# Mutations in a nanobody directed at RusA

The target was the crossover junction endodeoxyribonuclease RusA from Coriobacteriales.

Target sequence: MVRRFEVPGRLPGLNEYTRACRSHWAVGAKLKRESTRLVAACARAARVGRFFGPVTVTCRWVERDSRRDLDNVAFGMKFVLDGLVEAGVIGDDDQRHVGGISSEFSIDKRKPRVVVTITGEDMHWRSS

Starting nanobody sequence: EVQLLESGGGEVQPGGSLRLSCAASGFIFSLSNMSWYRQAPGKQREWVSTIIVVSFASYAESVKGRFTISRDNAKNTLYLQMSSLRAEDTAVYYCAKISPRAGYDPGGYILYWGQGTLVTVKP

Folding the sequences together gives this model.
């Protein structure tokens, strides 16, 4: 089973989140909350449902330009995973729920976004 | 499966130092917020310190300036460096993984605990 949704714009990178936390804990907390909520809202709007078994989460980070280092950009996976948990798409972020993560990168000056692809089993309860 | 294994506890004199370690597996350690808690005999488990994914740390007032939390993402290991130890620091120390299911509320929701390691500061 494969489900896909997009998050418009960009998520905070490692450098931006680090700066927010160093500034004040509340600034960091707000950035985390807003980013998590955005991902969860996008997942719900796309009706991605719930996965029972472990998933692979692939993000294609579509950046406006190449100014941000790839490690900095890929940090946004933290907010994607938190958002998927918040939306109830996965139960938690441990290896029983997330078997793998992967990042791909591309540039689109006109439509920066994150393309999130979730691969795994559909939501149905294992009876045994 | 999430596993957290604490080590480094033992007996120490007042004013002494210890370094606790927590070996972690079963989750993406580098993307997880981690905490230390402690429980003295007859008391409730209390928060000691938290380190978030970008290595920013916070501490309970009772340990601030004496304890340092750190992480080594390459080794999947959480540390607690304790110094200037006092008798009231005697407790079982627990490693904890903070769950994203805690949402936005302070205080968090801890689904995963280690078995603990005993620290005894002699009177």
């Amino acid at each position: 089973m494969v489900r896909r949704f997009e998050v418009p714009g960009r998520l905070p990178g490692l450098n931006e989140y680090t700066r927010a936390c160093r500034s004040h804990w509340a600034v960091g907390a707000k950035l985390k909350r807003e980013s998590t909520r955005l991902v969860a809202a996008c997942a719900r709007a796309a009706r991605v449902g719930r996965f029972f078994g472990p998933v692979t989460v692939t993000c294609r980070w579509v950046e406006r330009d190449s100014r941000r280092d790839l490690d900095n950009v890929a940090f946004g996976m933290k907010f994607v995973l938190d958002g998927l948990v918040e939306a109830g798409v996965i139960g938690d972020d441990d290896q029983r729920h997330v078997g793998g993560i992967s990042s791909e990168f591309s540039i689109d000056k006109r439509k920066p976004r994150v393309v999130v692809t979730i691969t795994g089993e559909d939501m149905h309860w294992r009876s045994s | 499966e999430v596993q957290l294994l604490e080590s480094g506890g033992g007996e120490v004199q007042p004013g002494g130092s210890l370094r606790l370690s927590c070996a972690a597996s079963g989750f993406i350690f580098s993307l997880s917020n981690m905490s230390w808690y402690r429980q003295a005999p007859g008391k409730q488990r209390e928060w000691v310190s938290t380190i978030i994914v970008v290595s920013f740390a916070s501490y309970a007032e009772s340990v601030k300036g004496r304890f340092t939390i750190s992480r080594d993402n390459a080794k999947n290991t959480l540390y607690l460096q304790m110094s200037s130890l006092r008798a009231e620091d005697t407790a079982v120390y627990y490693c904890a993984k903070i769950s994203p299911r805690a949402g936005y509320d302070p205080g968090g929701y801890i689904l995963y605990w280690g078995q603990g390691t005993l620290v005894t500061v002699k009177p």

All structures and binding effects described here were predicted computationally, and none is an experimental finding.

## Contacts across the CDR loops

Round 1 put aspartate in place of Asn33 in CDR1 and asparagine in place of Ile52 in CDR2 (numbered sequentially along the chain). Following these mutations, predicted binding was enhanced. Asn33 had lacked a stable partner, whereas Asp33 formed a salt bridge with target Lys32. Asn52 only grazed target Tyr17 and Cys21, against which isoleucine had rested, and binder Arg101 lost its hydrogen bond to the backbone of target Gly91. The salt bridge plausibly outweighed these losses, although neither mutation was tested alone. The double mutant became the incumbent, the design on which further mutations were made.

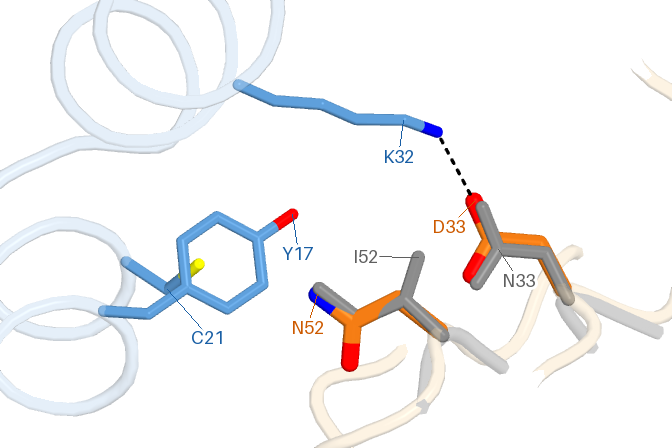
Aspartate in place of Asn33 and asparagine in place of Ile52, with old side chains gray, new ones orange, and target Tyr17, Cys21 and Lys32 blue. Dashes in these pictures mark polar contacts in a single prediction; some don't hold up in repeat predictions, and the text doesn't count them.

In round 2, arginine in place of Ile110 in CDR3 appeared to leave modelled affinity higher. Isoleucine had made no persistent contact, while the longer, polar arginine hydrogen-bonded to the backbone of target Gly91. The mutation was kept.

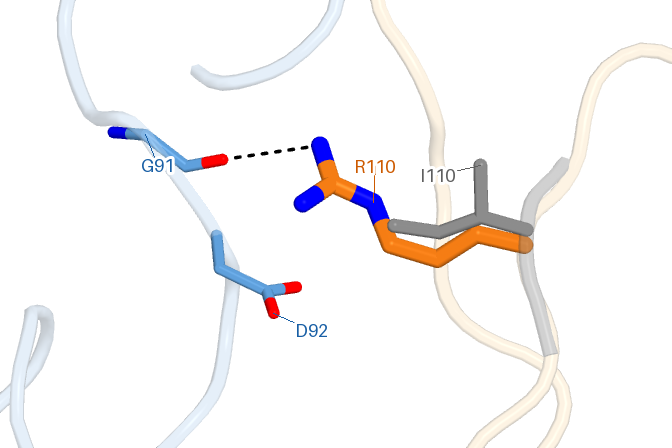
Arginine in place of Ile110, with target Gly91 and Asp92.

Round 3 examined aspartate in place of Pro100 and arginine in place of Tyr112, both in CDR3, and the result was a large predicted loss relative to the incumbent. Proline had nestled against target Asp82, Val85 and Asp93, whereas aspartate brought a like charge near target Glu86. Arg112 gave up the tyrosine's hydrogen bond and packing with target Asp92. Either mutation could have been responsible, and a new salt bridge from binder Lys97 to target Asp92 did not compensate.

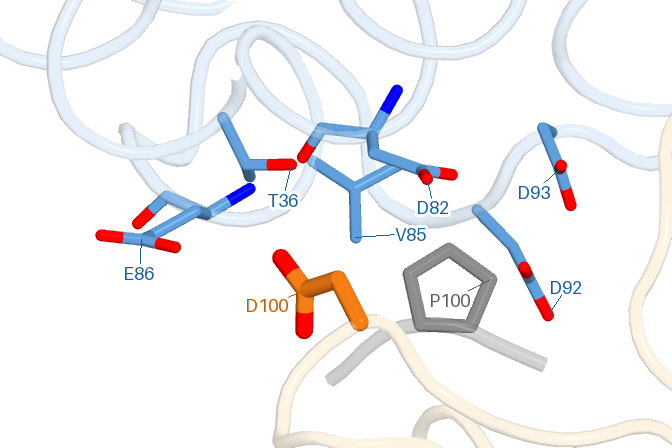
Aspartate in place of Pro100, with target Asp82, Val85, Glu86 and Asp93.

## CDR1 near target Lys78

Round 4, glutamine in place of Leu31, was flagged for a possible large loss of computed affinity. Leu31 had hydrogen-bonded through its backbone to target Lys78. The variant could not be placed reliably on the target, so its contacts were unknown, but a polar amide may have been ill suited to nearby target Met77, Leu81 and Ile101.

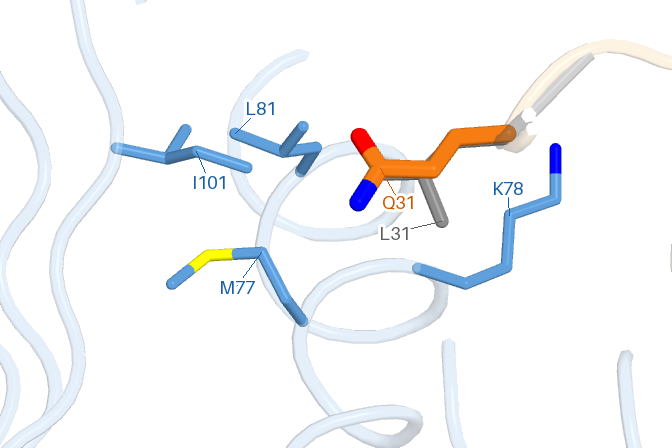
Glutamine in place of Leu31, overlaid on the incumbent's pose, with target Met77, Lys78, Leu81 and Ile101.

Carrying asparagine in place of Ser32, the round 5 binder was predicted to bind far worse than the incumbent. Serine had brushed target Lys78 and Asp93; asparagine brushed only the latter, and binder Val54 lost contact with target Phe75. These small changes did not readily explain so large an effect, though room for a bigger side chain may have been lacking.

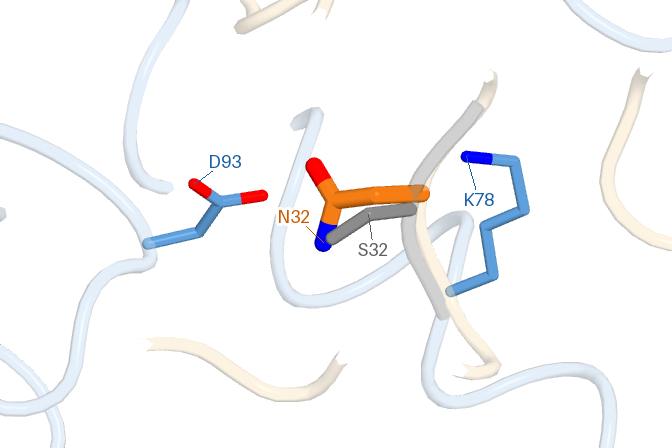
Asparagine in place of Ser32, with target Lys78 and Asp93.

## CDR2 and CDR3 along the target helices

Following the introduction of asparagine in place of Val54 in round 6, predicted binding was sharply reduced. This CDR2 valine had lain against target Tyr17, Cys21 and Phe75, a largely nonpolar patch likely to favor a hydrocarbon side chain over an amide. The variant yielded no trustworthy pose with which to check that inference.

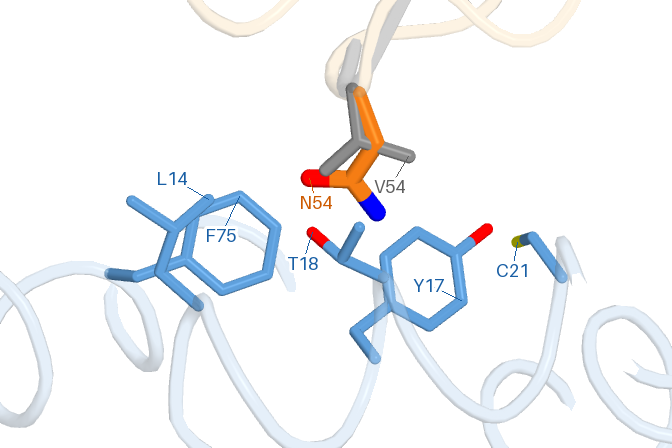
Asparagine in place of Val54, overlaid on the incumbent's pose, with target Tyr17, Cys21 and Phe75.

In round 7, valine in place of Phe56 in CDR2 seemed to raise computed affinity. Valine preserved the contact with target Cys21, and binder Val54 gained one with target Thr18, suggesting that the smaller side chain let the loop settle more closely. Val56 was carried forward.

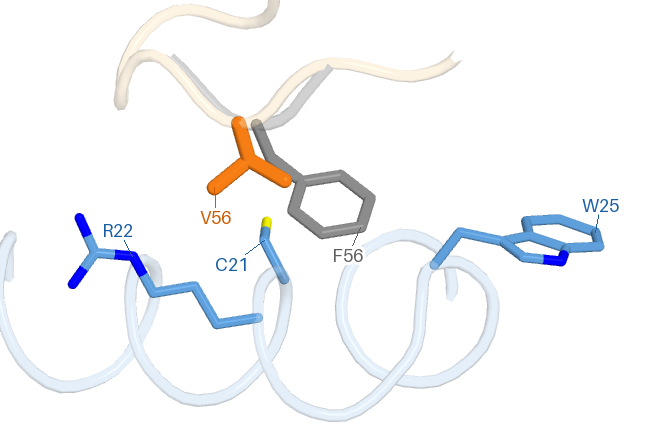
Valine in place of Phe56, with target Cys21, Arg22 and Trp25.

Round 8 assessed tyrosine in place of both Pro100 and Pro106 in CDR3, and the prediction was a large loss against the incumbent. Tyr100 exchanged the proline's packing on target Asp82, Val85 and Asp93 for a hydrogen bond to target Lys32. Pro106 had touched target Arg33 and Arg37, whereas Tyr106 found no lasting partner.

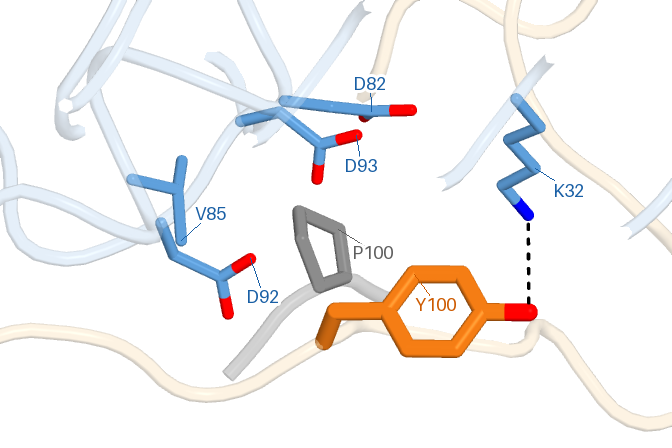
Tyrosine in place of Pro100, with target Lys32, Asp82, Val85 and Asp93.

Round 9, tyrosine in place of Pro100 alone, drew a flag for a possible steep fall in modelled affinity. Tyr100 again left the proline's site, this time both hydrogen-bonding to and leaning on target Lys32. This mutation was thus enough for a large loss, and the separate effect of Tyr106 remained unknown.

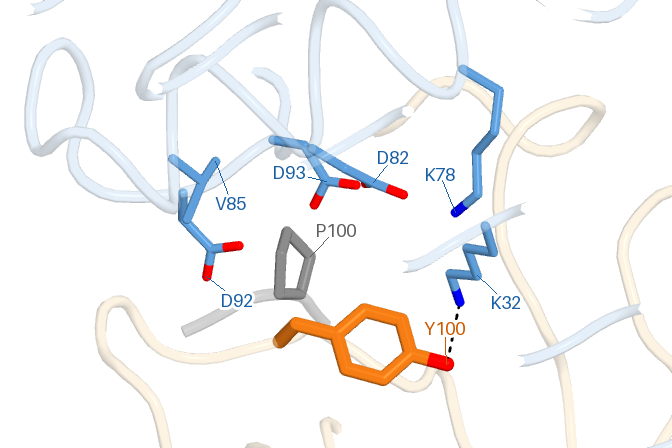
Tyrosine in place of Pro100, with target Lys32, Lys78, Asp82 and Val85.

With glycine in place of Pro100, the round 10 binder was expected to bind much more weakly than the incumbent. Glycine held none of the proline's contacts, although binder Arg110 gained a salt bridge with target Asp92. Excess bulk was therefore unlikely to be the only problem here, and proline probably supplied both fit and loop rigidity.

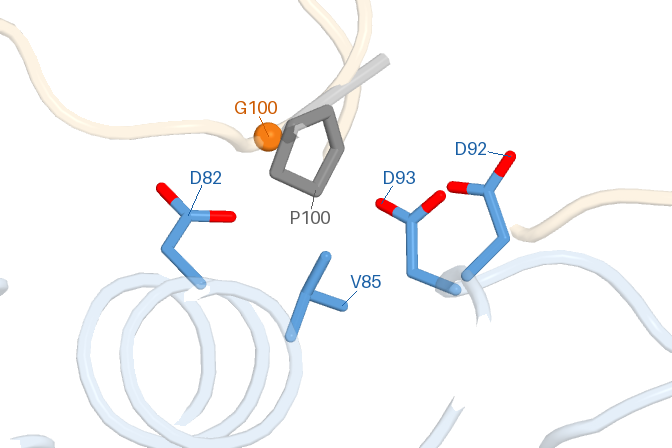
Glycine in place of Pro100, with target Asp82, Val85 and Asp93.

After round 11 put lysine in place of Ser58 in CDR2, predicted binding was enhanced. Serine had not engaged the target, while lysine lay against target Trp25, as did binder Thr50, Asn52 and Val56. A long aliphatic chain ending in a positive charge suits an indole ring, which may explain the gain. Lys58 was retained.

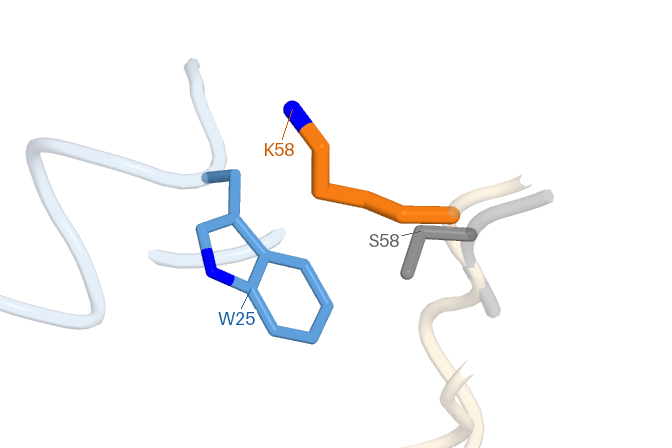
Lysine in place of Ser58, with target Trp25.

In round 12, leucine in place of Val53 in CDR2, together with tyrosine in place of Pro100, appeared to leave computed affinity far lower. Leucine extended the valine's contact with target Phe75 to Tyr17 and Lys78, but Tyr100 kept only target Asp82 among the proline's partners. Given round 9, the tyrosine was the likelier cause, and the leucine could not be judged separately.

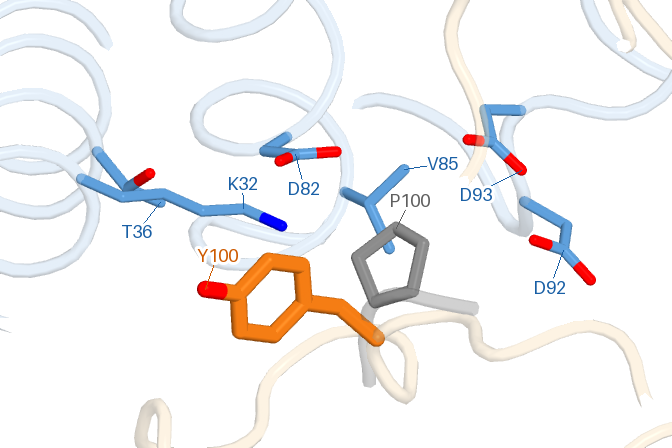
Tyrosine in place of Pro100, with target Lys32, Thr36, Asp82 and Val85.

Round 13 examined asparagine in place of Pro100, and the outcome was a large predicted loss relative to the incumbent. Asparagine touched target Val85 and hydrogen-bonded to the backbone of target Asp82, but no longer met target Asp93. Polar bonding was apparently no substitute for the compact ring.

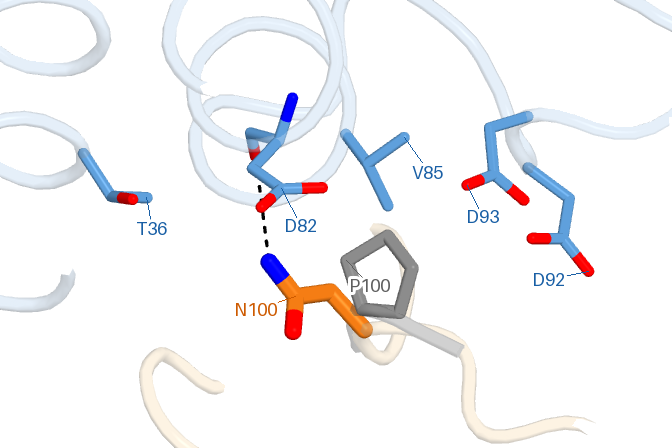
Asparagine in place of Pro100, with target Asp82, Val85 and Asp93.

## The target's Gly91 loop and Trp25 surface

Carrying arginine in place of Ala102 in CDR3, the round 14 binder was modelled to bind better than the incumbent and replaced it. Alanine had only skimmed target Val85 and Glu86. Arginine hydrogen-bonded to the backbone of target Gly91, and binder Ser99 gained a hydrogen bond to target Asp92. A long, cationic donor plausibly suited this acidic neighborhood.

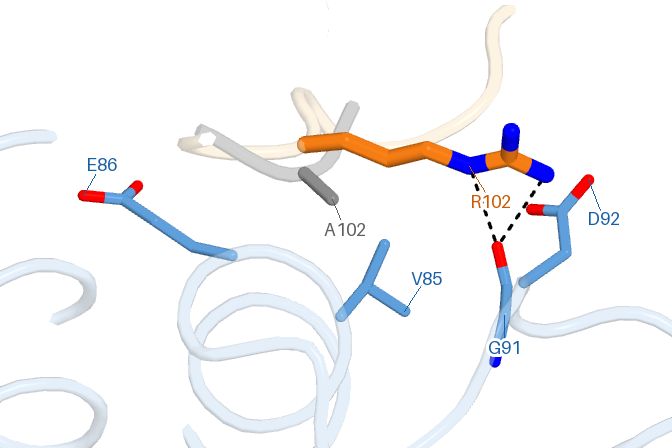
Arginine in place of Ala102, with target Val85, Glu86, Gly91 and Asp92.

Following round 15's mutation, proline in place of Gly26 in CDR1, predicted binding was greatly reduced. The main-chain hydrogen bond with target Gln95 survived and the ring added packing there, while binder Pro100 lost contact with target Asp93. The contacts explained little, but proline may have forbidden a backbone shape that glycine allowed.

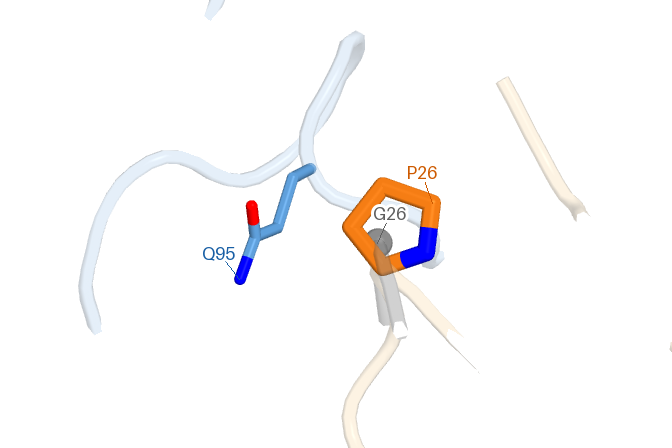
Proline in place of Gly26, with target Gln95.

In round 16, tyrosine in place of Lys58 seemed to lower modelled affinity. Tyrosine still met target Trp25 and added a hydrogen bond to the backbone of target Cys21. However, binder Asn52 and Val56 parted from that tryptophan, binder Ser99 lost its bond to target Asp92, and binder Arg102 approached the like charge of target Arg50. The rigid ring may have shifted the wider interface, and Lys58 stayed.

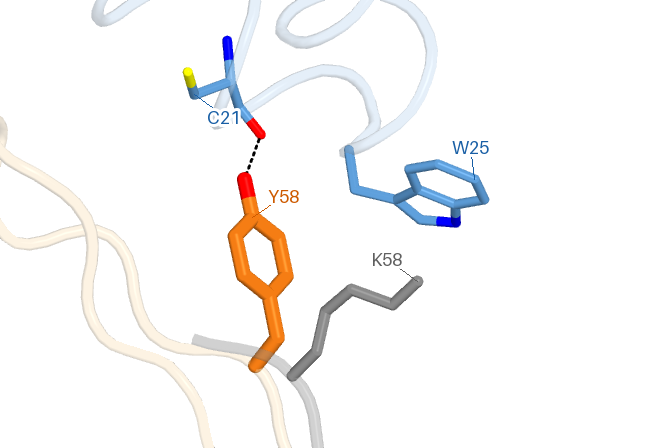
Tyrosine in place of Lys58, with target Cys21 and Trp25.

## The whole interface

The best design was that of round 14, which carried Asp33, Asn52, Val56, Lys58, Arg102 and Arg110 and was predicted to bind far better than the start.

Final nanobody sequence: EVQLLESGGGEVQPGGSLRLSCAASGFIFSLSDMSWYRQAPGKQREWVSTINVVSVAKYAESVKGRFTISRDNAKNTLYLQMSSLRAEDTAVYYCAKISPRRGYDPGGYRLYWGQGTLVTVKP

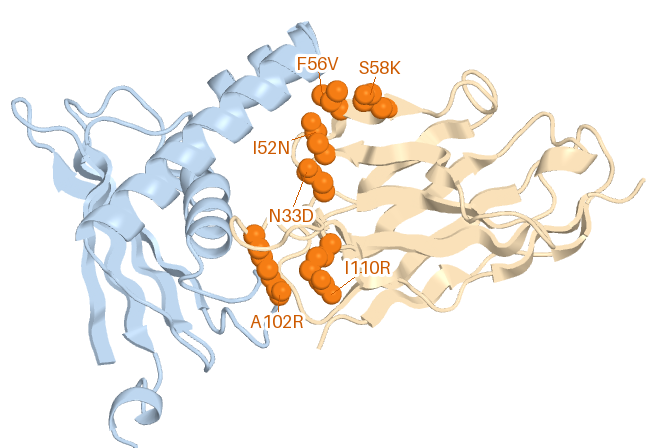
The final complex, with the target pale blue, the binder pale orange and side chains differing from the start as orange spheres.

In the binder's CDR2, the predictions favored compact nonpolar residues at 53, 54 and 56 against target Tyr17, Cys21 and Phe75, and lysine at 58 on target Trp25. In CDR1 they favored glycine at 26, leucine at 31 and serine at 32, with aspartate at 33 facing target Lys32, although that mutation was tested only alongside Asn52.

In CDR3, the preferred arrangement set Pro100 against target Asp82, Val85 and Asp93, while binder Lys97, Ser99, Arg102 and Tyr112 offered positive charge or hydrogen bonds to the target's Gly91–Asp93 stretch. Arginine was also favored at binder position 110, though its hydrogen bond was absent from the final interface. The predictions argued against replacing the binder's Pro100, and against amide side chains at 31, 32 or 54, proline at 26, and aromatic rings at 56 or 58.